# Refining a minibinder against a bacterial short chain dehydrogenase

Target sequence: MNKTIVITGTASGFGKLVVEMFAKAEWNVVATVRKDSDLTIFDHLDNVTTLKLDVNNEGDDLNFGELAKKQYGRVDALINNAGYFQAGPLEGTSMDQVHRQFQTNVFGLIALNKAFIPIFREQRSGVIVNVSSISAEEGFPYTSVYEASKSAVLSLTEGMNAELGEFGVIVKVLLPGNMQTNIFNKTEVAETTIADYVEPWQHFNAMNTVRSNPQITADVMFRMVTDGNNKQVRYYSGPDGEAVPRVKHLLGQQWFWEEFNQRNHGNPTPLWNSLMPSPQADDVKRE

Starting binder sequence: MLRLEVEIVFLNKNMPKENARIALERSIENKKELKEEYEEMGYEEIAEELEEVVEELKEMLRELEETKKEKVDLTAPIVYIR

Modelled complex:
């Protein structure tokens, strides 16, 4: 009987790529999409069942574990990849925007974990991957609510690892770096424009940054599920994602923040440029 | 119980010698500060292990200063306290 994986947020980006990888590896895949128009994206794959799930609906999230299990009679892994990104100064971000960001990234993710934990605990087996972001380890300006939500995922996941390990359940958190995706077309911006932020935010957005091929993150997701490692909890993807923890631990927090702040004001130092990756000319083409 | 873990990591290849020097100097400063903090908190074994990391970084800095190459690879110890 082939292994089964459940993956959320599969309409595009890493989620779509990793579904294809598990299908090619002859796993059964339960893939979720938010919109009816996306239900057919995996019809060319015999071992993928695509279901509609809006992670913002906590009732549906809480019931999803048994629904997903019924598709192939077993669940061996879960990737909580569904996410939501909002940018802009905190001052201009409405509380409705804050609630939407936390509803998807934190509360929906918690509800899905709660739905699958009993299944994995009773099995005495399973792999859970929660997708955070390198934003949980470095504080960019103009994305503070997103960073707060991904920091919550990081902390939650480490707590889950500590309490589920005695049941043979492997729990891991992924911190991706910047990837070349459709994020610019889907980024929600702060609802209120405040004049004093306009030029600083434009200047920050004009800085070059790494944008890696999202396949790199999908490859890490696949390895996190299949490597059998029950000792490593944090995984990083992309050259910038991998460099941040190394540079922070090399220099210490104070020097790291000094270098990072200079970079964020448009003045990356020669040291920063030597320790952190540069944008790659051969990365996936932008749309 | 707190403990120190050390990992040897590759940071970059073919980087300017001056930048590698600054990275090692800043790492030494950071590990000396950590050592002093853990000594003050009474964690003598962690402080001793941090001193060993400081000495390793100092040796790497001495080796770096002796090379005539303008660009070098940098591999260095990093620490976790858990």
């Amino acid at each position: 009987m082939n292994k089964t994986i459940v993956i959320t947020g599969t309409a595009s980006g890493f989620g779509k790529l990793v579904v294809e990888m598990f299908a090619k590896a002859e796993w059964n895949v339960v893939a979720t999409v938010r919109k009816d128009s996306d239900l057919t994206i995996f019809d060319h794959l015999d071992n993928v069942t695509t279901l509609k799930l809006d992670v913002n609906n906590e009732g549906d999230d809480l019931n999803f574990g048994e629904l997903a299990k019924k598709q192939y009679g077993r669940v061996d892994a879960l990737i909580n990849n569904a996410g939501y990104f909002q940018a802009g100064p905190l001052e201009g971000t409405s509380m409705d925007q804050v609630h939407r960001q936390f509803q998807t990234n934190v509360f929906g993710l918690i509800a899905l974990n709660k739905a699958f934990i009993p299944i994995f605990r009773e099995q005495r087996s399973g792999v859970i991957v929660n997708v955070s972001s390198i934003s949980a380890e470095e504080g960019f300006p103009y994305t503070s609510v997103y960073e707060a939500s991904k920091s919550a995922v990081l902390s939650l996941t480490e707590g889950m690892n500590a309490e589920l390990g005695e049941f043979g359940v492997i729990v891991k958190v992924l911190l991706p770096g910047n990837m070349q995706t459709n994020i610019f077309n889907k980024t929600e911006v702060a609802e209120t424009t405040i004049a004093d932020y306009v030029e600083p935010w434009q200047h920050f957005n004009a800085m070059n940054t790494v944008r890696s091929n999202p396949q790199i993150t999908a490859d890490v997701m696949f390895r996190m599920v299949t490597d059998g490692n029950n000792k490593q909890v944090r995984y990083y993807s992309g050259p910038d994602g991998e460099a941040v923890p190394r540079v922070k631990h090399l220099l210490g927090q104070q020097w790291f923040w000094e270098e990072f702040n200079q970079r964020n004001h448009g003045n990356p130092t020669p040291l920063w440029n030597s320790l952190m990756p540069s944008p790659q000319a051969d990365d996936v083409k932008r749309e | 119980m707190l403990r120190l873990e050390v990992e040897i990591v590759f940071l970059n290849k073919n980087m300017p010698k001056e930048n590698a020097r600054i990275a090692l100097e800043r790492s030494i400063e950071n590990k000396k500060e950590l050592k002093e903090e853990y000594e003050e908190m009474g964690y003598e074994e962690i402080a001793e292990e941090l001193e060993e990391v400081v000495e390793e970084l100092k040796e790497m800095l001495r080796e770096l200063e002796e090379t005539k190459k303008e660009k070098v690879d940098l591999t260095a110890p990093i620490v976790y306290i858990r």

The site on the target, a bacterial short chain dehydrogenase, was a mostly helical patch near its C-terminus. One stretch ran from Arg246 through His249 and Leu250 to Trp255 and Glu259, and another supplied Pro270, Leu271, Ser274 and Leu275. The 82-residue binder met this surface with its first helix and two strands.

All structures and changes in binding described here came from computation, not from experiment. Each mutant carried one replacement in the template, meaning the best design up to that point.

## The surface around target Gly252, Ser274 and His249

The first replacement, p.Asn30His, changed a residue of the binder's first helix that lay against target Leu251 and Gly252. In comparison to the template, the mutant showed essentially no change in predicted affinity and was set aside. Histidine kept both contacts, which suggested that it could stand in for asparagine, although binder Ala23 lost touch with target Leu275.

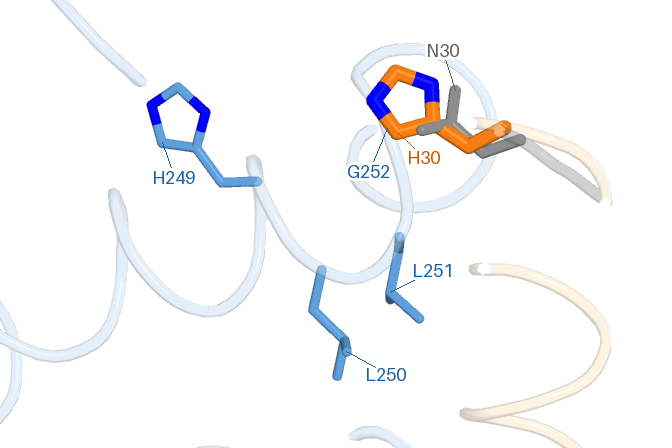
The p.Asn30His replacement, with the old side chain in gray, the new one in orange and target His249 through Gly252 in blue. The close-ups each come from a single predicted structure, whose polar contacts are dashed; only those that persist from model to model count as bonds in the text.

On the binder's first strand, p.Met15Tyr replaced a methionine that rested on target Ser274. Modelled in complex with the target, this mutant was seemingly a far weaker binder. It had no reliable bound arrangement to inspect, but a rigid aromatic ring may have been too bulky for the space.

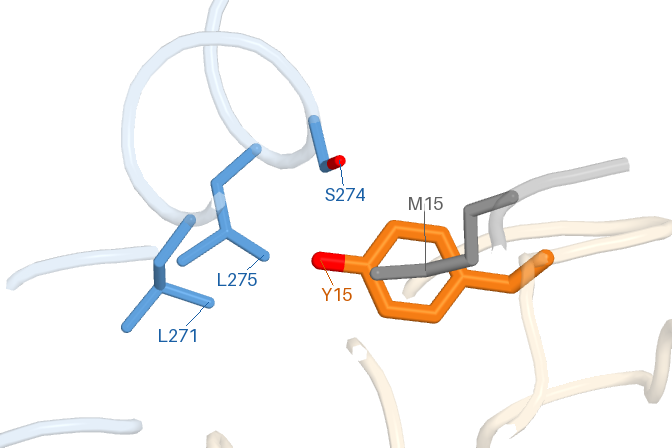
The p.Met15Tyr replacement beside target Leu271, Ser274 and Leu275.

The replacement p.Asn30Val returned to the asparagine facing target Leu251 and Gly252. This mutant was predicted to bind the target worse, and its placement was uncertain. Unlike asparagine and histidine, valine is nonpolar and branches next to the backbone, and either feature might have suited this helical position poorly.

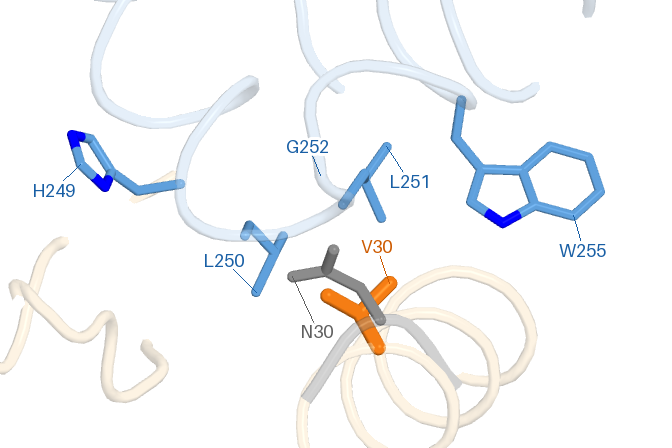
The p.Asn30Val replacement with target His249 through Gly252 and Trp255.

On the second strand, p.Tyr80Phe removed the hydroxyl from a ring that leaned on target His249. The binder carrying it showed about the same predicted affinity as the template, which stayed in place. Phenylalanine met His249 too, so the hydroxyl probably contributed little.

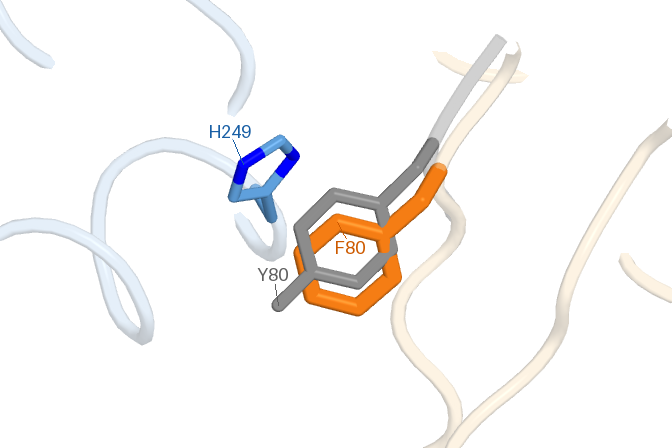
The p.Tyr80Phe replacement next to target His249.

## Around target Leu250 and Trp255

In the first strand, p.Leu11Phe altered a leucine that touched target Arg246 and Leu250. In the modelled complex, the mutant appeared to be a stronger binder, and it became the template. Phe11 kept both partners and also reached target Val247 and Leu275. Elsewhere, binder Ile78 gained contact with Arg246, while binder Ala23 lost Leu275. The larger ring probably filled this hydrophobic patch more completely.

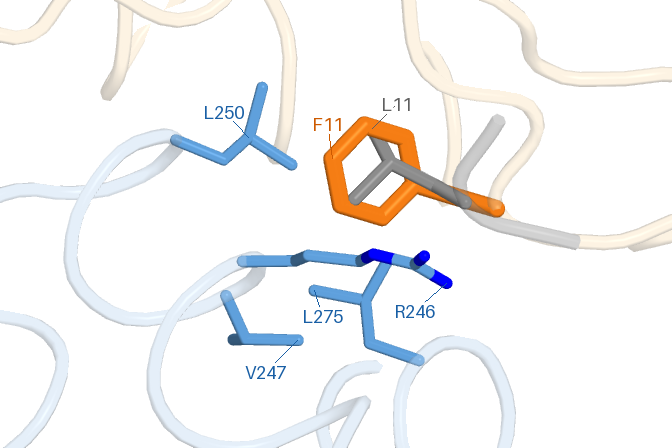
The p.Leu11Phe replacement among target Arg246, Val247, Leu250 and Leu275.

Next, p.Glu29Tyr replaced a helix glutamate lying against target Trp255. The mutant was predicted to bind about as well as the template and was not kept. Tyrosine also lay against Trp255, and a salt bridge appeared between binder Glu7 and target Arg246. Pairing two aromatic rings apparently offered no net advantage here.

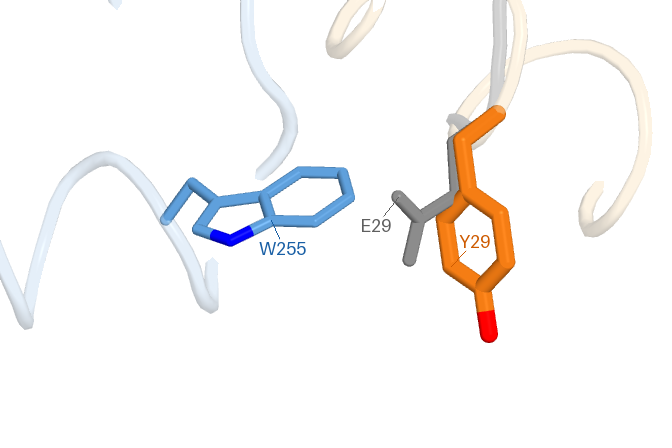
The p.Glu29Tyr replacement beside target Trp255.

The replacement p.Ser27His enlarged a helix residue that sat against target Leu250 and hydrogen-bonded to its backbone. Relative to the template, this binder showed a large loss of predicted affinity. His27 still touched and bonded to Leu250, but binder Lys31 lost its own bond to that backbone, and binder Glu29 parted from target Trp255. Making room for the ring may have displaced these neighbours.

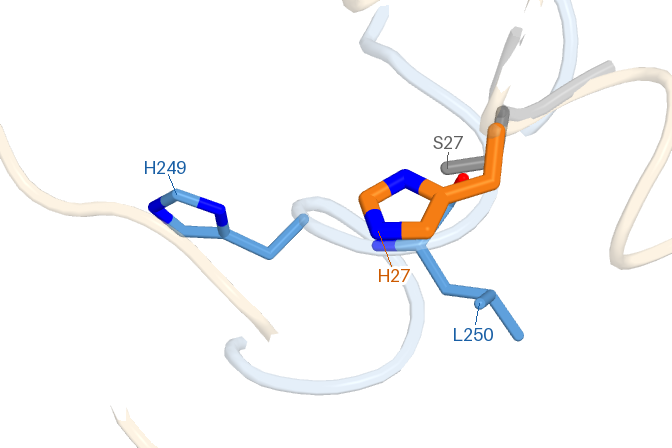
The p.Ser27His replacement with target His249 and Leu250.

One position earlier, p.Arg26Phe removed an arginine that spanned target Leu251, Trp255 and Leu271 and formed a salt bridge with Glu259. As modelled, the mutant was seemingly no different as a binder, and the template kept arginine. Phenylalanine preserved the three packing partners without the salt bridge, suggesting that a broad nonpolar face could make up for the charge.

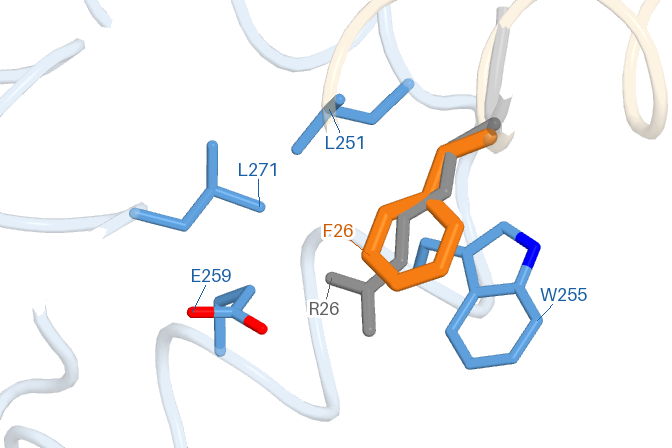
The p.Arg26Phe replacement among target Leu251, Trp255, Glu259 and Leu271.

With p.Ser27Gln, the serine bonded to the backbone of target Leu250 gave way to a longer, flexible amide. This mutant was predicted to bind far worse, and no dependable complex emerged. Glutamine and histidine can both form hydrogen bonds, so their shared problem was probably size at a point where the helix ran close to the target.

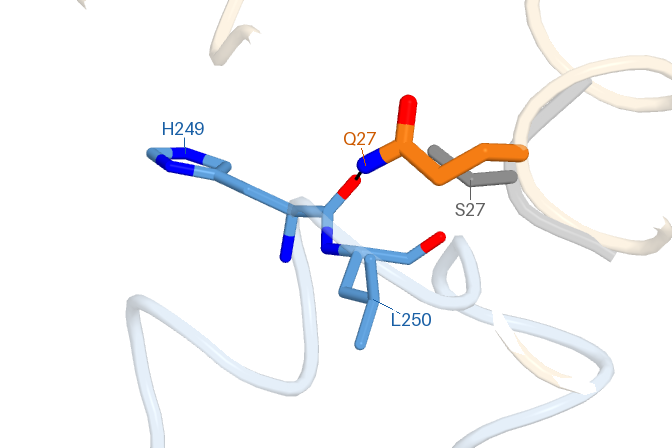
The p.Ser27Gln replacement near target His249 and Leu250.

## Target Ser274 and the nearby leucines

The replacement p.Met15Ile revisited the binder methionine resting on target Ser274. In comparison to the template, the binder carrying it showed a gain in predicted affinity, and Ile15 was carried forward with Phe11. Isoleucine still touched Ser274, while Phe11 lost target Leu275, so the contacts did not explain the gain. A compact, branched side chain may have steadied the strand while fitting where tyrosine could not.

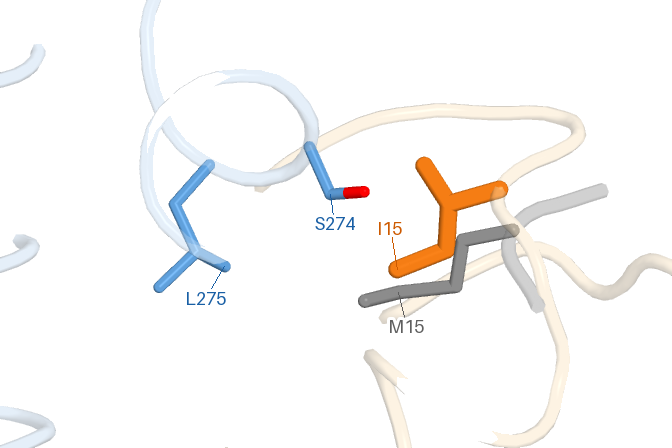
The p.Met15Ile replacement beside target Ser274 and Leu275.

In the second strand, p.Leu74Ala shortened a leucine that only grazed target Leu250 and Leu275. Modelled with the target, this mutant seemed a weaker binder. Alanine made no lasting contact, and binder Arg26 lost its contact with target Leu251. The leucine may have helped by supporting the binder's own structure behind the interface.

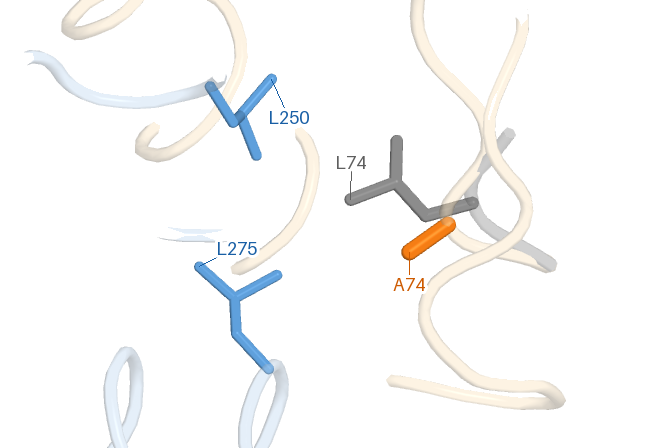
The p.Leu74Ala replacement with target Leu250 and Leu275.

Then p.Arg26Ala cut back the arginine that covered target Leu251, Trp255 and Leu271 and paired with Glu259. The mutant was predicted to bind worse. Ala26 reached only Trp255, and binder Glu29 lost a hydrogen bond to that tryptophan. Since phenylalanine had been tolerated without a salt bridge, the reduced coverage was the likelier cause.

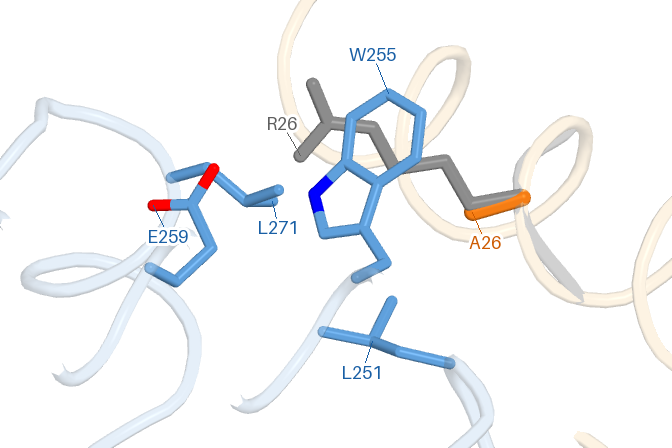
The p.Arg26Ala replacement with target Leu251, Trp255, Glu259 and Leu271.

The replacement p.Pro77Val changed a second-strand proline that brushed target Leu250. Against the template, this binder showed a large drop in computed affinity. Valine had no stable contact with the target, and the bond from binder Glu29 to target Trp255 disappeared. These changes hardly accounted for so large an effect, but proline's constrained backbone may have positioned binder residues 78 to 80 against target His249.

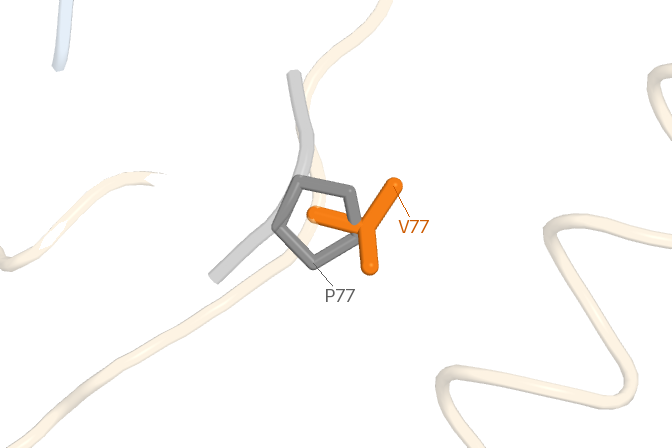
The p.Pro77Val replacement, with no target residue near enough to be drawn.

In the first helix, p.Asn19Asp put a charge on a residue that touched target Pro270, Leu271 and Ser274 and hydrogen-bonded to both Ser274 and the Pro270 backbone. The modelled mutant was seemingly a stronger binder and became the template. Asp19 kept everything except the bond to Pro270, for which it lacked a donor. The contacts left the gain unexplained, though a negative charge near the start of a helix can stabilize it.

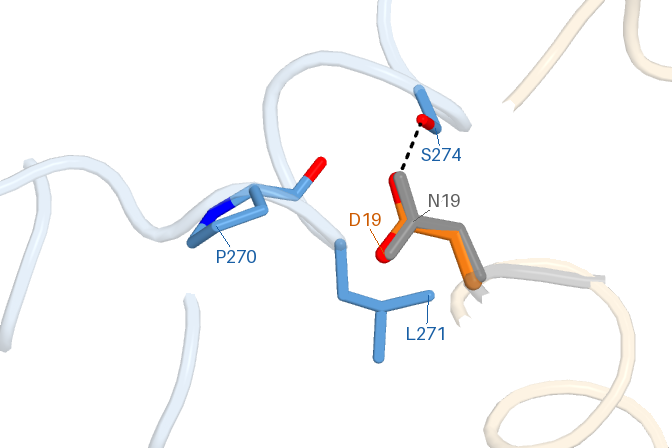
The p.Asn19Asp replacement beside target Pro270, Leu271 and Ser274.

## The first helix and the approach to it

The replacement p.Lys31Met exchanged a binder lysine that hydrogen-bonded to the backbone of target His249 and Leu250. This mutant was predicted to bind the target worse. Methionine made only glancing contact with His249, although binder Asn30 gained a bond to that residue's backbone. Lysine's amino group probably mattered, since methionine has a similar length but cannot donate such bonds.

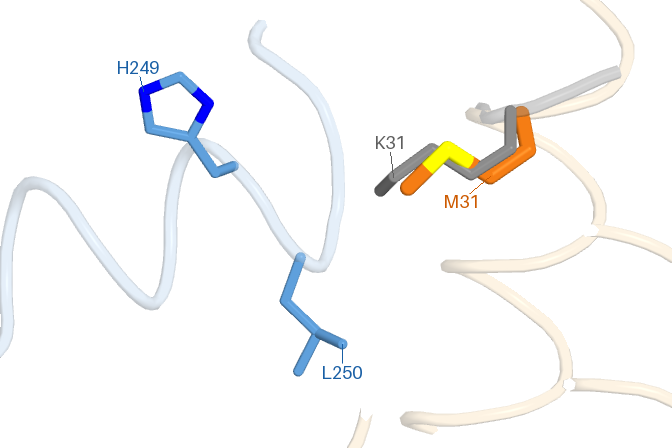
The p.Lys31Met replacement with target His249 and Leu250.

Just ahead of the helix, p.Pro16Gln replaced a proline in slight contact with target Ser274. Compared with the template, the mutant showed a loss of predicted affinity. Glutamine found no steady partner on the target. As at position 77, the contacts explained little, and the cost may have come from a looser backbone.

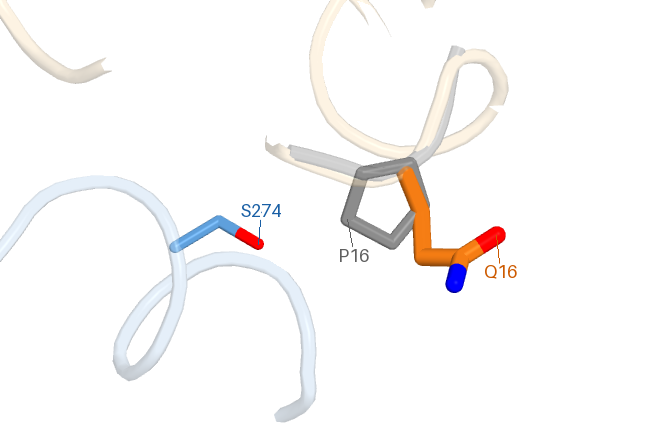
The p.Pro16Gln replacement near target Ser274.

With p.Arg26Leu, leucine took the place of the arginine, which in this template touched target Trp255 and Leu271 and paired with Glu259. In the modelled complex, the mutant appeared to be a weaker binder. Leu26 retained only Trp255, and binder Asn30 lost contact with target Gly252. Like alanine, and unlike phenylalanine, leucine missed Leu271, suggesting that reach counted for more than hydrophobicity alone.

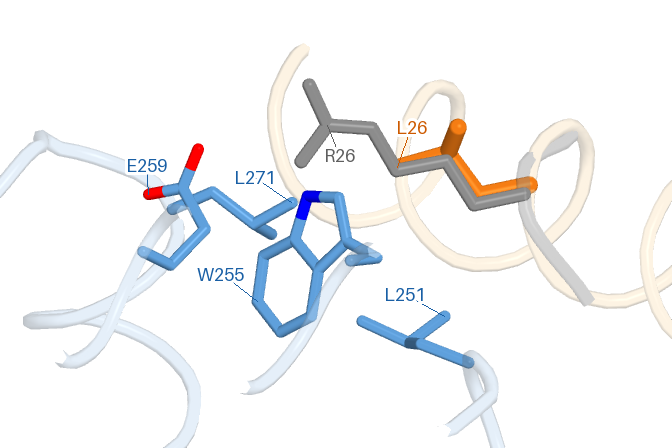
The p.Arg26Leu replacement among target Leu251, Trp255, Glu259 and Leu271.

## The interface as a whole

The best design combined p.Leu11Phe, p.Met15Ile and p.Asn19Asp. It was predicted to bind far better than the starting binder, and its interface was modelled with confidence.

Final binder sequence: MLRLEVEIVFFNKNIPKEDARIALERSIENKKELKEEYEEMGYEEIAEELEEVVEELKEMLRELEETKKEKVDLTAPIVYIR

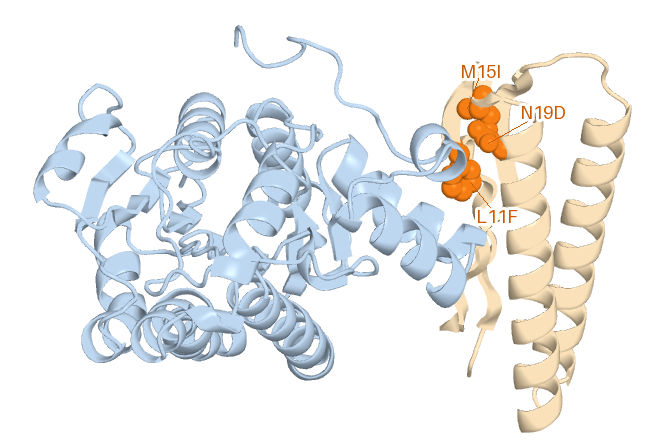
The final complex, with the target in pale blue, the binder in pale orange and the side chains of Phe11, Ile15 and Asp19 as orange spheres.

The predictions favored a binder that covered the hydrophobic surface around target Leu250 while hydrogen-bonding to the adjacent backbone. On the binder, this meant an aromatic Phe11 against target Arg246, Val247 and Leu250, a small Ser27 bonded to Leu250, and a donor such as Lys31 reaching the backbone of His249 and Leu250. Binder Ile78, the Val79 backbone and a ring at position 80, either tyrosine or phenylalanine, completed the hold on His249.

Toward target Ser274, the predictions preferred isoleucine at binder position 15 and aspartate at 19. Position 26 called for a side chain able to span target Trp255 and Leu271, as arginine and phenylalanine did, while positions 29 and 30 tolerated tyrosine and histidine, respectively, without benefit.

The changes to avoid, by these predictions, were larger residues at 27, tyrosine at 15, shorter side chains at 26, valine at 30 and loss of the donor at 31. They also favored keeping binder Pro16, Leu74 and especially Pro77, which scarcely met the target but may have held the binding surface in shape.